Side-chain replacements in a nanobody against an ArnR1-like winged helix-turn-helix protein

Target, an ArnR1-like winged helix-turn-helix domain-containing protein from Thermoproteota: MTRRKYRSQAGIILDILEALEREGPLPATRLMYHANLPYNRLKETLARMLEEGLVEETGEKRYAITQRGREALRVLRESRRILESLGYRL

Starting nanobody, numbered sequentially along the chain: QVQLVESGGGLVQAGGSLRLSCAASGFTSSPLLMAWYRQAPGKEREWVAAIITFIDMTKYADSVKGRFTISRDNAKNTVYLQMNSLKPEDTAVYYCYVSLSGKYWGQGTQVTVSA

The two are predicted to dock like this:
Amino acid sequence: MTRRKYRSQAGIILDILEALEREGPLPATRLMYHANLPYNRLKETLARMLEEGLVEETGEKRYAITQRGREALRVLRESRRILESLGYRL
Amino acid sequence: QVQLVESGGGLVQAGGSLRLSCAASGFTSSPLLMAWYRQAPGKEREWVAAIITFIDMTKYADSVKGRFTISRDNAKNTVYLQMNSLKPEDTAVYYCYVSLSGKYWGQGTQVTVSA
Repeated sequence: MTRRKYRSQAGIILDILEALEREGPLPATRLMYHANLPYNRLKETLARMLEEGLVEETGEKRYAITQRGREALRVLRESRRILESLGYRL
Repeated sequence: QVQLVESGGGLVQAGGSLRLSCAASGFTSSPLLMAWYRQAPGKEREWVAAIITFIDMTKYADSVKGRFTISRDNAKNTVYLQMNSLKPEDTAVYYCYVSLSGKYWGQGTQVTVSA
């Protein structure tokens, strides 16, 4: 197995938030594509992100980034730089 | 309005332990990142440990792994640094750092480890 496929939960959340910031509200099927995740894994991640207030449902089956989600995106971008300097993990 | 109050610094002999605390107040929502940095005389400020709160992910600088533990108390908006097996090279001013809508620093607390 190559190291390039390991992505932490932080990396997955970052990819989802990037997609939502870039494209606005998206359905789960589009987020599966952007995050490269099977539906069950995406659903679990979205449940965590809803609980933490990073995203919200704007209508049935669409998700939008919140203000707290934009703040988390900033934090994750900064933390990615640190993680890369220490080698990839989680 | 945002205040970071550090405590727990002091003088300790090598091999000893200290616990640093940083009480955060004035925030309208929970911090997203809480961290400790340190700066020894003549050196650049360096990152020591951090928590990304919304996923409970902790990370440590290699120089402190296995000796230091970062933790938090959500009810009090307090972050801790438990420092065990202290060495003279851990001597520094330790700074609390919080990131949310902005970046906030404490004033620092001195840790001195004598041989």

All structures and binding outcomes here were predicted by computation, not measured.

1. Ser99Arg, in CDR3, was predicted to benefit binding. The serine had only grazed target Val75, whereas arginine packed against it and formed a salt bridge with target Glu78. That reach probably outweighed the nearby positive charge of target Arg74 and the loss of two links, from binder Leu100 to Arg74 and binder Lys103 to Glu78. This design became the parent, the best so far and the basis for further replacements.

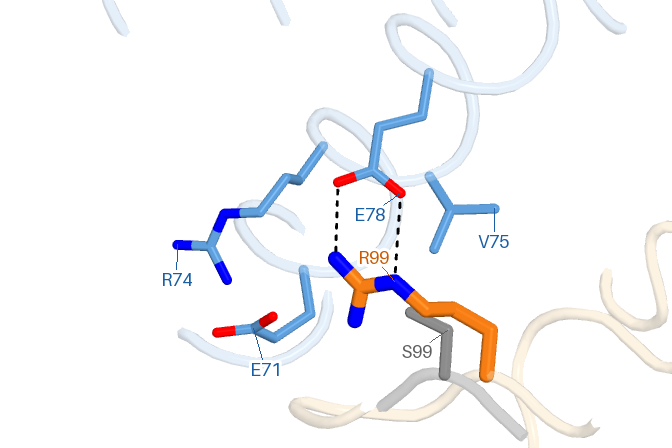
Ser99Arg beside target Glu71, Arg74, Val75 and Glu78, with the old side chain gray, the new one orange and target residues blue. Each close-up shows one of several predicted models, with close polar atoms joined by dashes; some don't hold up in repeat predictions, and the text doesn't count them.

2. Met57Glu/Arg99Asn/Lys103Pro likely made a far poorer binder than the parent, and no reliable pose emerged. In the parent, CDR2 Met57 had packed against target Ala10 and Leu90, while in CDR3 Arg99 paired with target Glu78 and Lys103 lay at its edge. Removing both positive charges or constraining the loop with proline may have hurt, but the effects could not be separated.

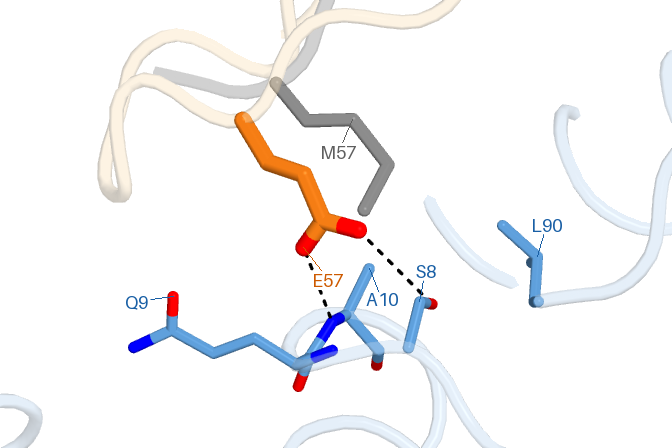
Met57Glu with target Ser8, Gln9, Ala10 and Leu90.

3. The binder bearing Phe54Tyr, in CDR2, was predicted to fall far short of the parent. The phenylalanine had nestled among target Glu52, Leu54, Ala72 and Leu76, with its backbone hydrogen-bonded to target Arg48. Tyrosine gave no dependable pose, suggesting that this largely nonpolar pocket lacked room or a partner for the added hydroxyl.

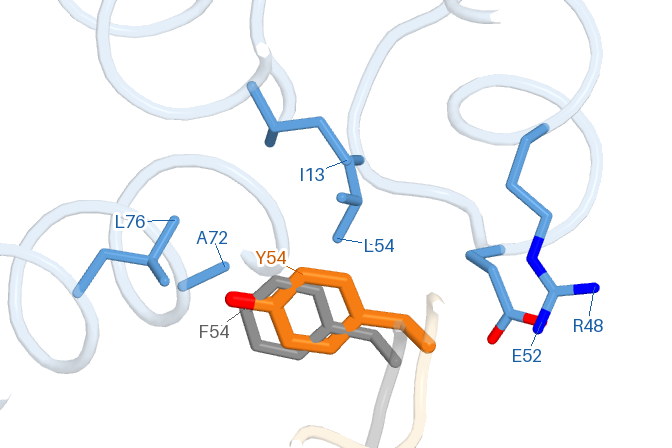
Phe54Tyr among target Ile13, Arg48, Glu52, Leu54, Ala72 and Leu76.

4. Pro31Gly, in CDR1, lost to the parent by a wide margin in predicted binding. Both residues only brushed target Arg68. Binder Ser30 gained a hydrogen bond to Arg68, Lys59 traded target Leu90 for Leu83, and Asp62 stopped packing against target Tyr88. Local contacts did not explain the drop, though proline may have held the loop in a shape that flexible glycine could not maintain.

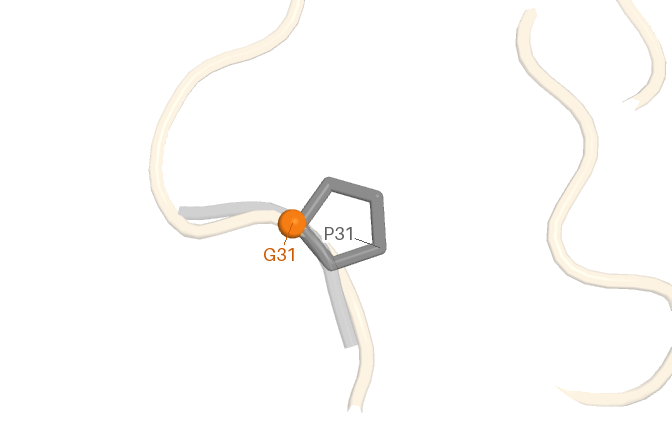
Pro31Gly, with no target residue close enough to be drawn.

5. Leu33Ile, in CDR1, gave a much weaker predicted binder. Either side chain packed against target Val75, but binder Lys59 and Asp62 lost their packing with target Leu90 and Tyr88. The cause was unclear, although branching next to the backbone might have altered how the nanobody sat on the target.

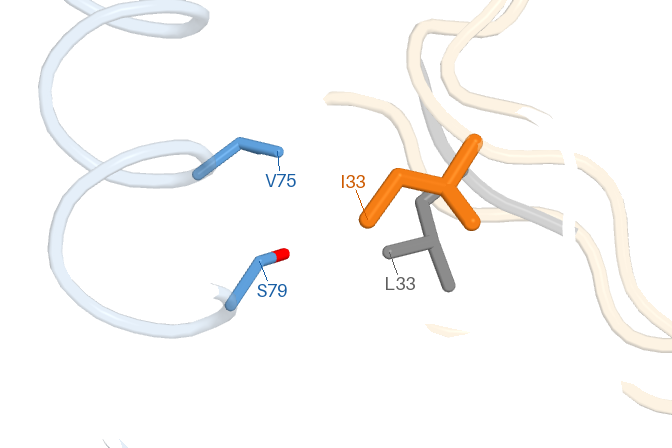
Leu33Ile near target Val75 and Ser79.

6. With Arg99Tyr, predicted binding held about steady. Tyrosine kept the packing on target Val75 and exchanged the Glu78 salt bridge for hydrogen bonds to target Glu71 and Arg74. The pose shifted, separating binder Trp47 from target Tyr88 and binder Lys59 from target Arg89 and Leu90. Gains and losses appeared to cancel, and the parent kept arginine.

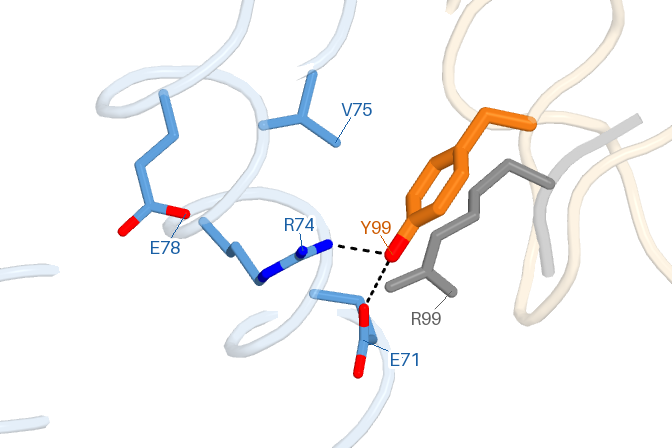
Arg99Tyr with target Glu71, Arg74, Val75 and Glu78.

7. Ser30His/Leu33Asp/Ile52Ala was highly detrimental to predicted binding and left the pose unresolved. The parent's Ser30 had made a backbone hydrogen bond with target Arg68, while Leu33 and CDR2 Ile52 covered target Val75 and Leu76. Putting a charge against that nonpolar stretch and shrinking a packing residue were both plausible liabilities, though neither was tested alone.

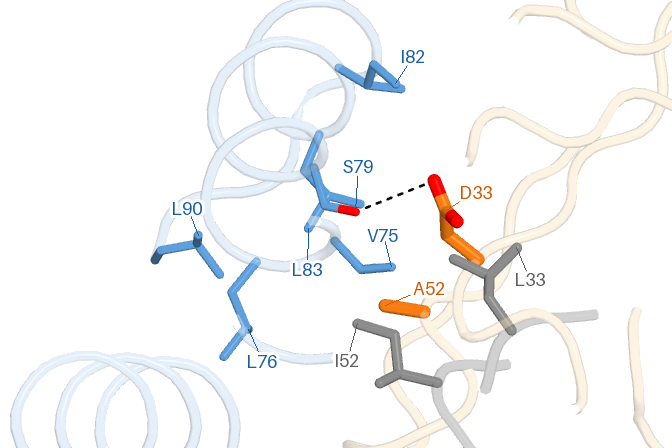
Leu33Asp and Ile52Ala near target Val75, Leu76, Ser79, Ile82, Leu83 and Leu90.

8. Ser30Glu/Phe54Tyr/Leu100Lys was expected to bind far more poorly than the parent, with no trustworthy pose. Tyrosine at 54 had been enough for such a loss in design 3. Little could therefore be learned about glutamate near target Arg68, or about lysine in place of CDR3 Leu100, which had only skimmed target Glu71 and Val75.

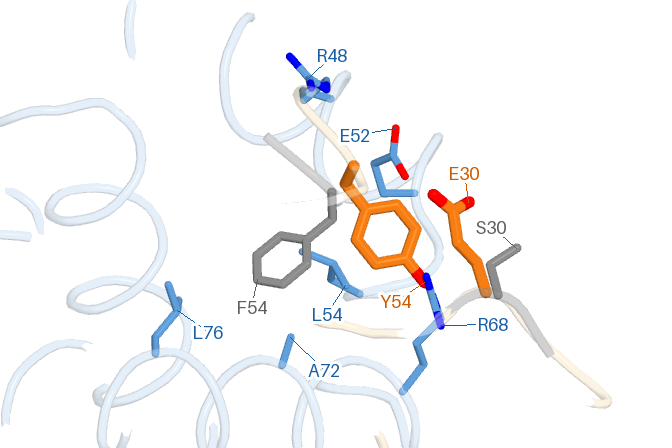
Phe54Tyr and Ser30Glu, laid onto the parent's pose, with target Arg48, Glu52, Leu54, Arg68, Ala72 and Leu76.

9. The binder bearing Leu100Ile performed much like the parent in the predictions. Leucine had made glancing contact with target Glu71 and Val75, and isoleucine did so only with Glu71, consistent with a peripheral position. New salt bridges from binder Arg99 to Glu71 and binder Lys103 to target Glu78 brought no clear gain, and the replacement was not kept.

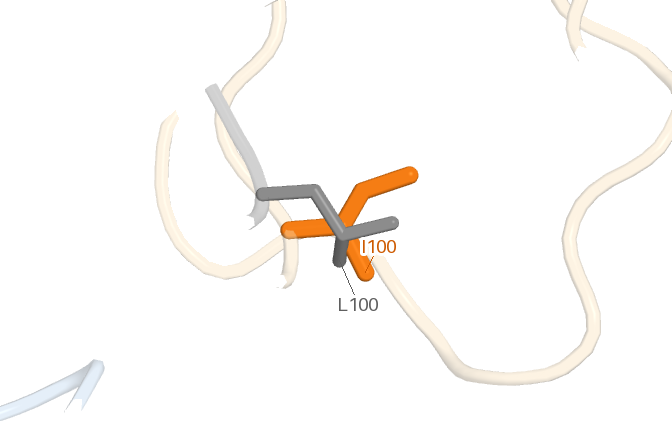
Leu100Ile, with no target residue near enough to be drawn.

10. When Leu32Gln/Ile55Val/Arg99Asn was compared with the parent, the predicted advantage went to the parent. CDR1 Leu32 had packed against target Arg68, Glu71, Ala72 and Val75. Glutamine retained the first three and hydrogen-bonded to the backbone of Arg68 and Ala72, but both it and binder Leu33 lost Val75. In CDR2, Val55 met target Gln9 and Ile13 instead of Ala10, while Asn99 gave up the Glu78 salt bridge. Thinner coverage of Val75 may have contributed, but no single replacement could be blamed.

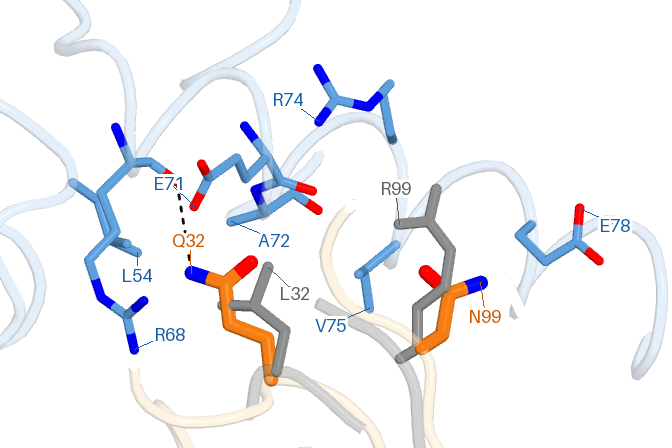
Leu32Gln and Arg99Asn with target Leu54, Arg68, Glu71, Ala72, Arg74, Val75 and Glu78.

11. Leu32Ser made a much weaker binder in the modelling, with no settled pose. Serine was probably too short to cover the target helix from Arg68 to Val75, where leucine had packed and glutamine had kept most of the contacts.

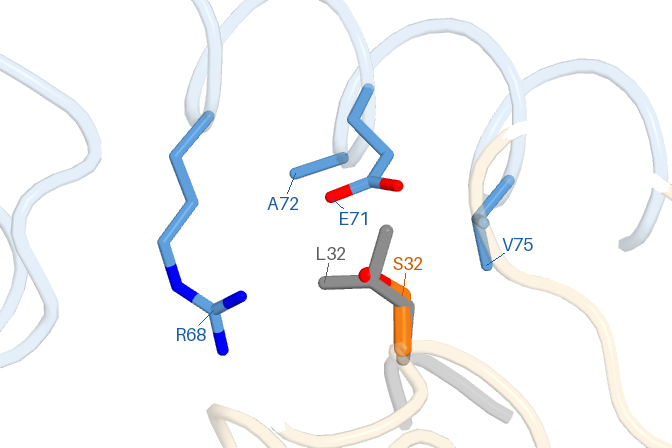
Leu32Ser facing target Arg68, Glu71, Ala72 and Val75.

12. With Arg99Asn alone, predicted binding deteriorated. Asparagine scarcely reached target Val75 and Glu78, where arginine had supplied packing and a salt bridge. Binder Lys59 and Asp62 also lost links to target Tyr88, Arg89 and Leu90. The decline resembled that of design 10, so this replacement could have accounted for much of that result.

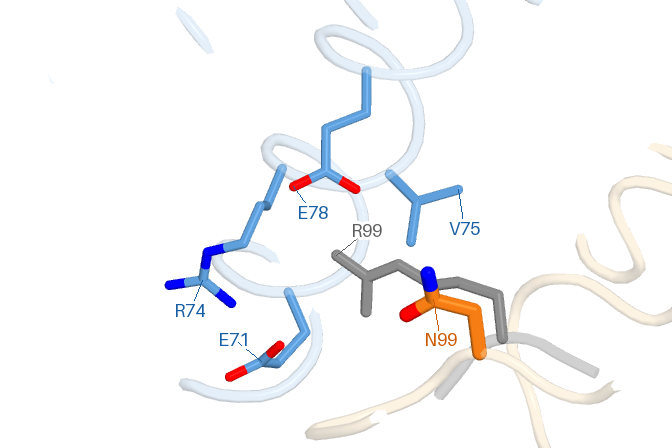
Arg99Asn with target Glu71, Arg74, Val75 and Glu78.

13. Leu32Trp was strongly detrimental to modelled binding, and the complex could not be placed with confidence. Tryptophan offered ample nonpolar surface but was probably too bulky for leucine's place against target Ala72 and Val75. Together with the serine result, this suggested a narrow size preference.

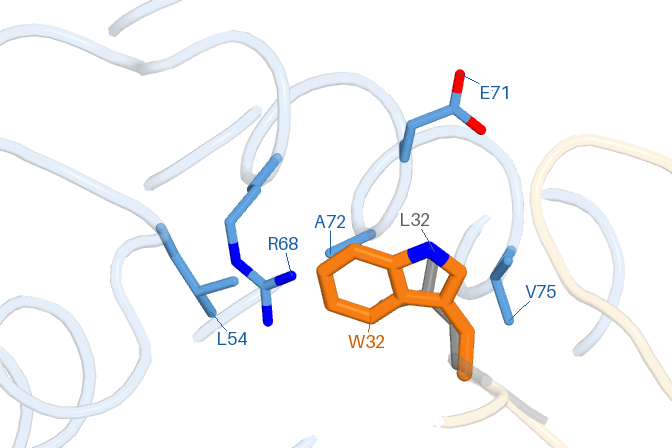
Leu32Trp near target Leu54, Arg68, Glu71, Ala72 and Val75.

14. Leu32Lys likely produced a far poorer binder, again without a reliable pose. Although target Glu71 offered a possible partner, lysine would have brought positive charge close to target Arg68 and nonpolar Ala72 and Val75. The site appeared to suit an uncharged side chain of medium size.

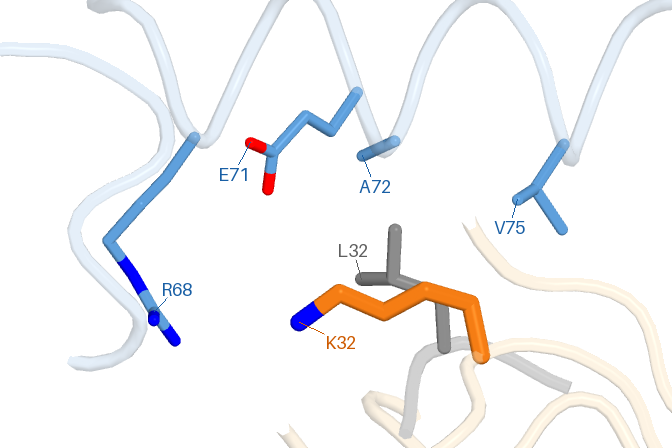
Leu32Lys facing target Arg68, Glu71, Ala72 and Val75.

15. The binder bearing Ser29Phe/Ser30Arg/Ile52Phe was predicted to outperform the parent. In CDR1, Phe29 lightly touched target Arg68, where serine had made no steady contact. Arg30 kept the backbone hydrogen bond to Arg68 and, despite their like charges, added a salt bridge to target Glu52. In CDR2, Phe52 extended isoleucine's packing from target Leu76 to Ser79 and Leu90. Both the charge pair and the larger nonpolar surface plausibly helped, though their shares were unknown. All three replacements entered the new parent.

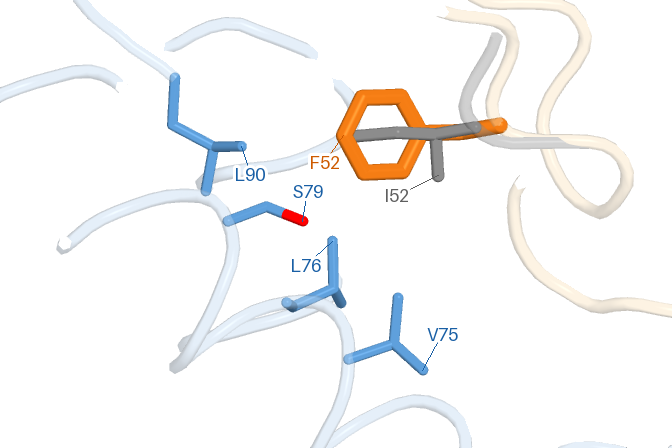
Ile52Phe with target Val75, Leu76, Ser79 and Leu90.

16. Phe54Val against this parent gave a large predicted advantage to the parent. Valine retained only target Leu54, losing the packing on Glu52, Ala72 and Leu76 and the backbone hydrogen bond to Arg48. Binder Asp56 also lost its salt bridge with Arg48. Valine seemed to underfill a pocket that phenylalanine fitted closely.

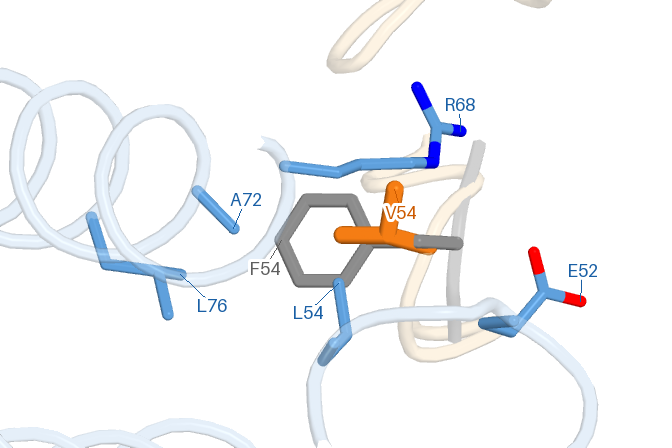
Phe54Val among target Glu52, Leu54, Arg68, Ala72 and Leu76.

17. Thr53Ile/Phe54Val/Arg99His was computed to be a much weaker binder and gave no credible pose. CDR2 Thr53 had been only marginally in contact with target Arg48 and Glu52, and histidine removed the arginine that paired with target Glu78. Because Phe54Val alone had caused a large drop, neither of the other replacements could be judged.

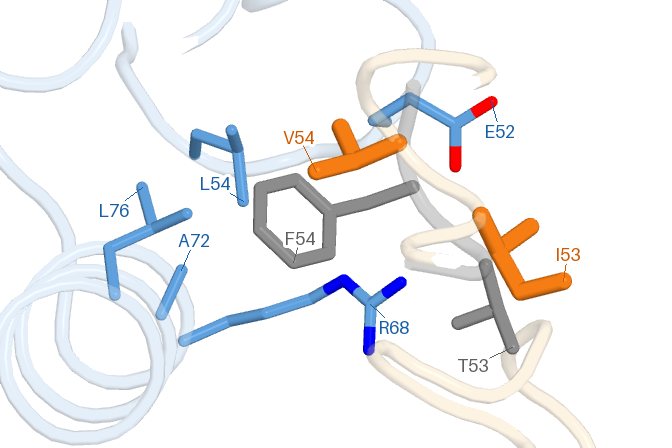
Phe54Val and Thr53Ile near target Glu52, Leu54, Arg68, Ala72 and Leu76.

18. With Met57Glu alone, predicted binding improved. Methionine had simply packed against target Ala10. Glutamate packed against target Ser8 and Gln9 and hydrogen-bonded to Ser8 and the backbone of Gln9 and Ala10. These residues lie at the start of a helix, where exposed backbone amides tend to suit a carboxylate. Binder Phe52, Phe54 and Ile55 gained packing on target Ala10, Ile13 and Gln9, respectively, while Lys59 lost its hydrogen bond to target Arg89. The replacement was carried forward. Its companions or the earlier parent probably explained the loss in design 2.

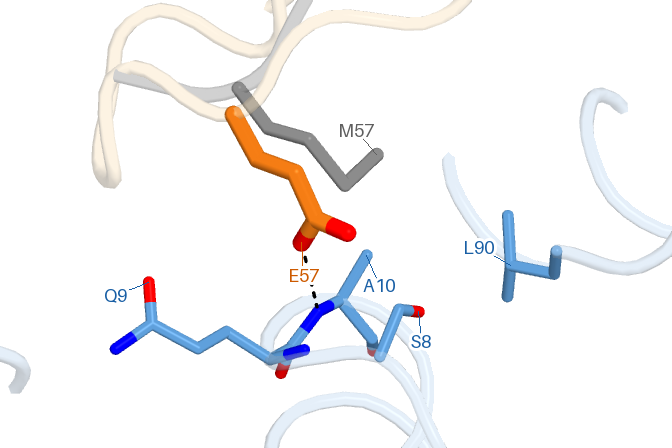
Met57Glu beside target Ser8, Gln9, Ala10 and Leu90.

19. Arg99Tyr, on the updated parent, was highly detrimental to predicted binding. Tyrosine still packed against target Val75, as binder Phe52 now did too, but it gave up the Glu78 salt bridge without forming the hydrogen bonds seen in design 6. That missing compensation may explain why a previously neutral replacement was now costly. Arginine stayed.

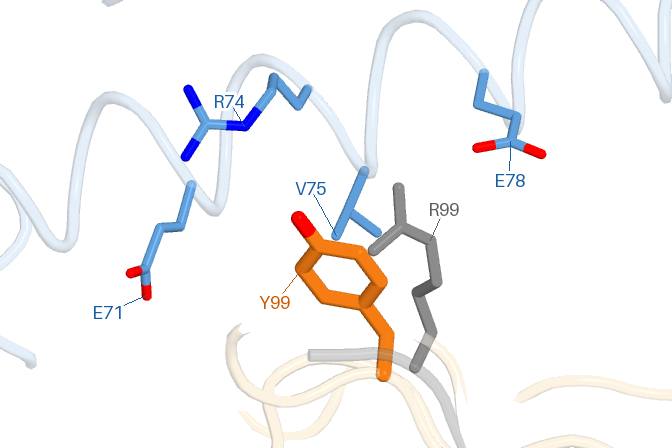
Arg99Tyr near target Glu71, Arg74, Val75 and Glu78.

The best overall was design 18, carrying Ser29Phe/Ser30Arg/Ile52Phe/Met57Glu/Ser99Arg. It had a confidently modelled interface and was predicted to bind far better than the starting nanobody.

Final sequence: QVQLVESGGGLVQAGGSLRLSCAASGFTFRPLLMAWYRQAPGKEREWVAAIFTFIDETKYADSVKGRFTISRDNAKNTVYLQMNSLKPEDTAVYYCYVRLSGKYWGQGTQVTVSA

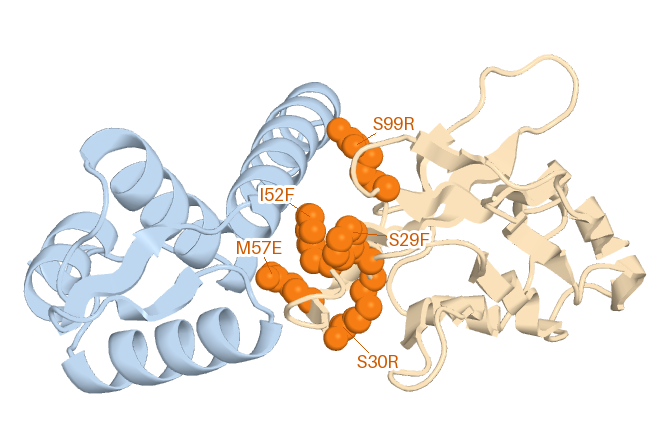
The whole final complex, with the target pale blue, the binder pale orange and side chains that differ from the start as orange spheres.

The predictions favored a closely fitted nonpolar core, supplied mainly by CDR2 and CDR1. Binder position 54 needed phenylalanine, rather than tyrosine or valine, in the pocket formed by target Ile13, Glu52, Leu54, Ala72 and Leu76. Position 32 did best with leucine against target Glu71, Ala72 and Val75. Binder Phe52 and Ile55 extended the packing across target Ala10 and its surroundings, and framework Trp47 covered target Leu83, Leu86 and Tyr88, with Lys59 and Asp62 holding target Leu90 and Tyr88.

Around that core, the models favored polar side chains able to reach specific partners: glutamate at 57 for target Ser8 to Ala10, and arginine at 99 for target Val75 and Glu78. Binder Arg30, Asp56 and Lys103 formed further salt bridges with target Glu52, Arg48 and Glu78, respectively, although their individual value, like that of Phe29 and Phe52, was not isolated. The predictions argued against small, bulky or positively charged residues at 32, short side chains at 99, and reliance on tyrosine there. They also favored keeping Pro31 and Leu33, where even modest replacements were costly despite little change in local contacts.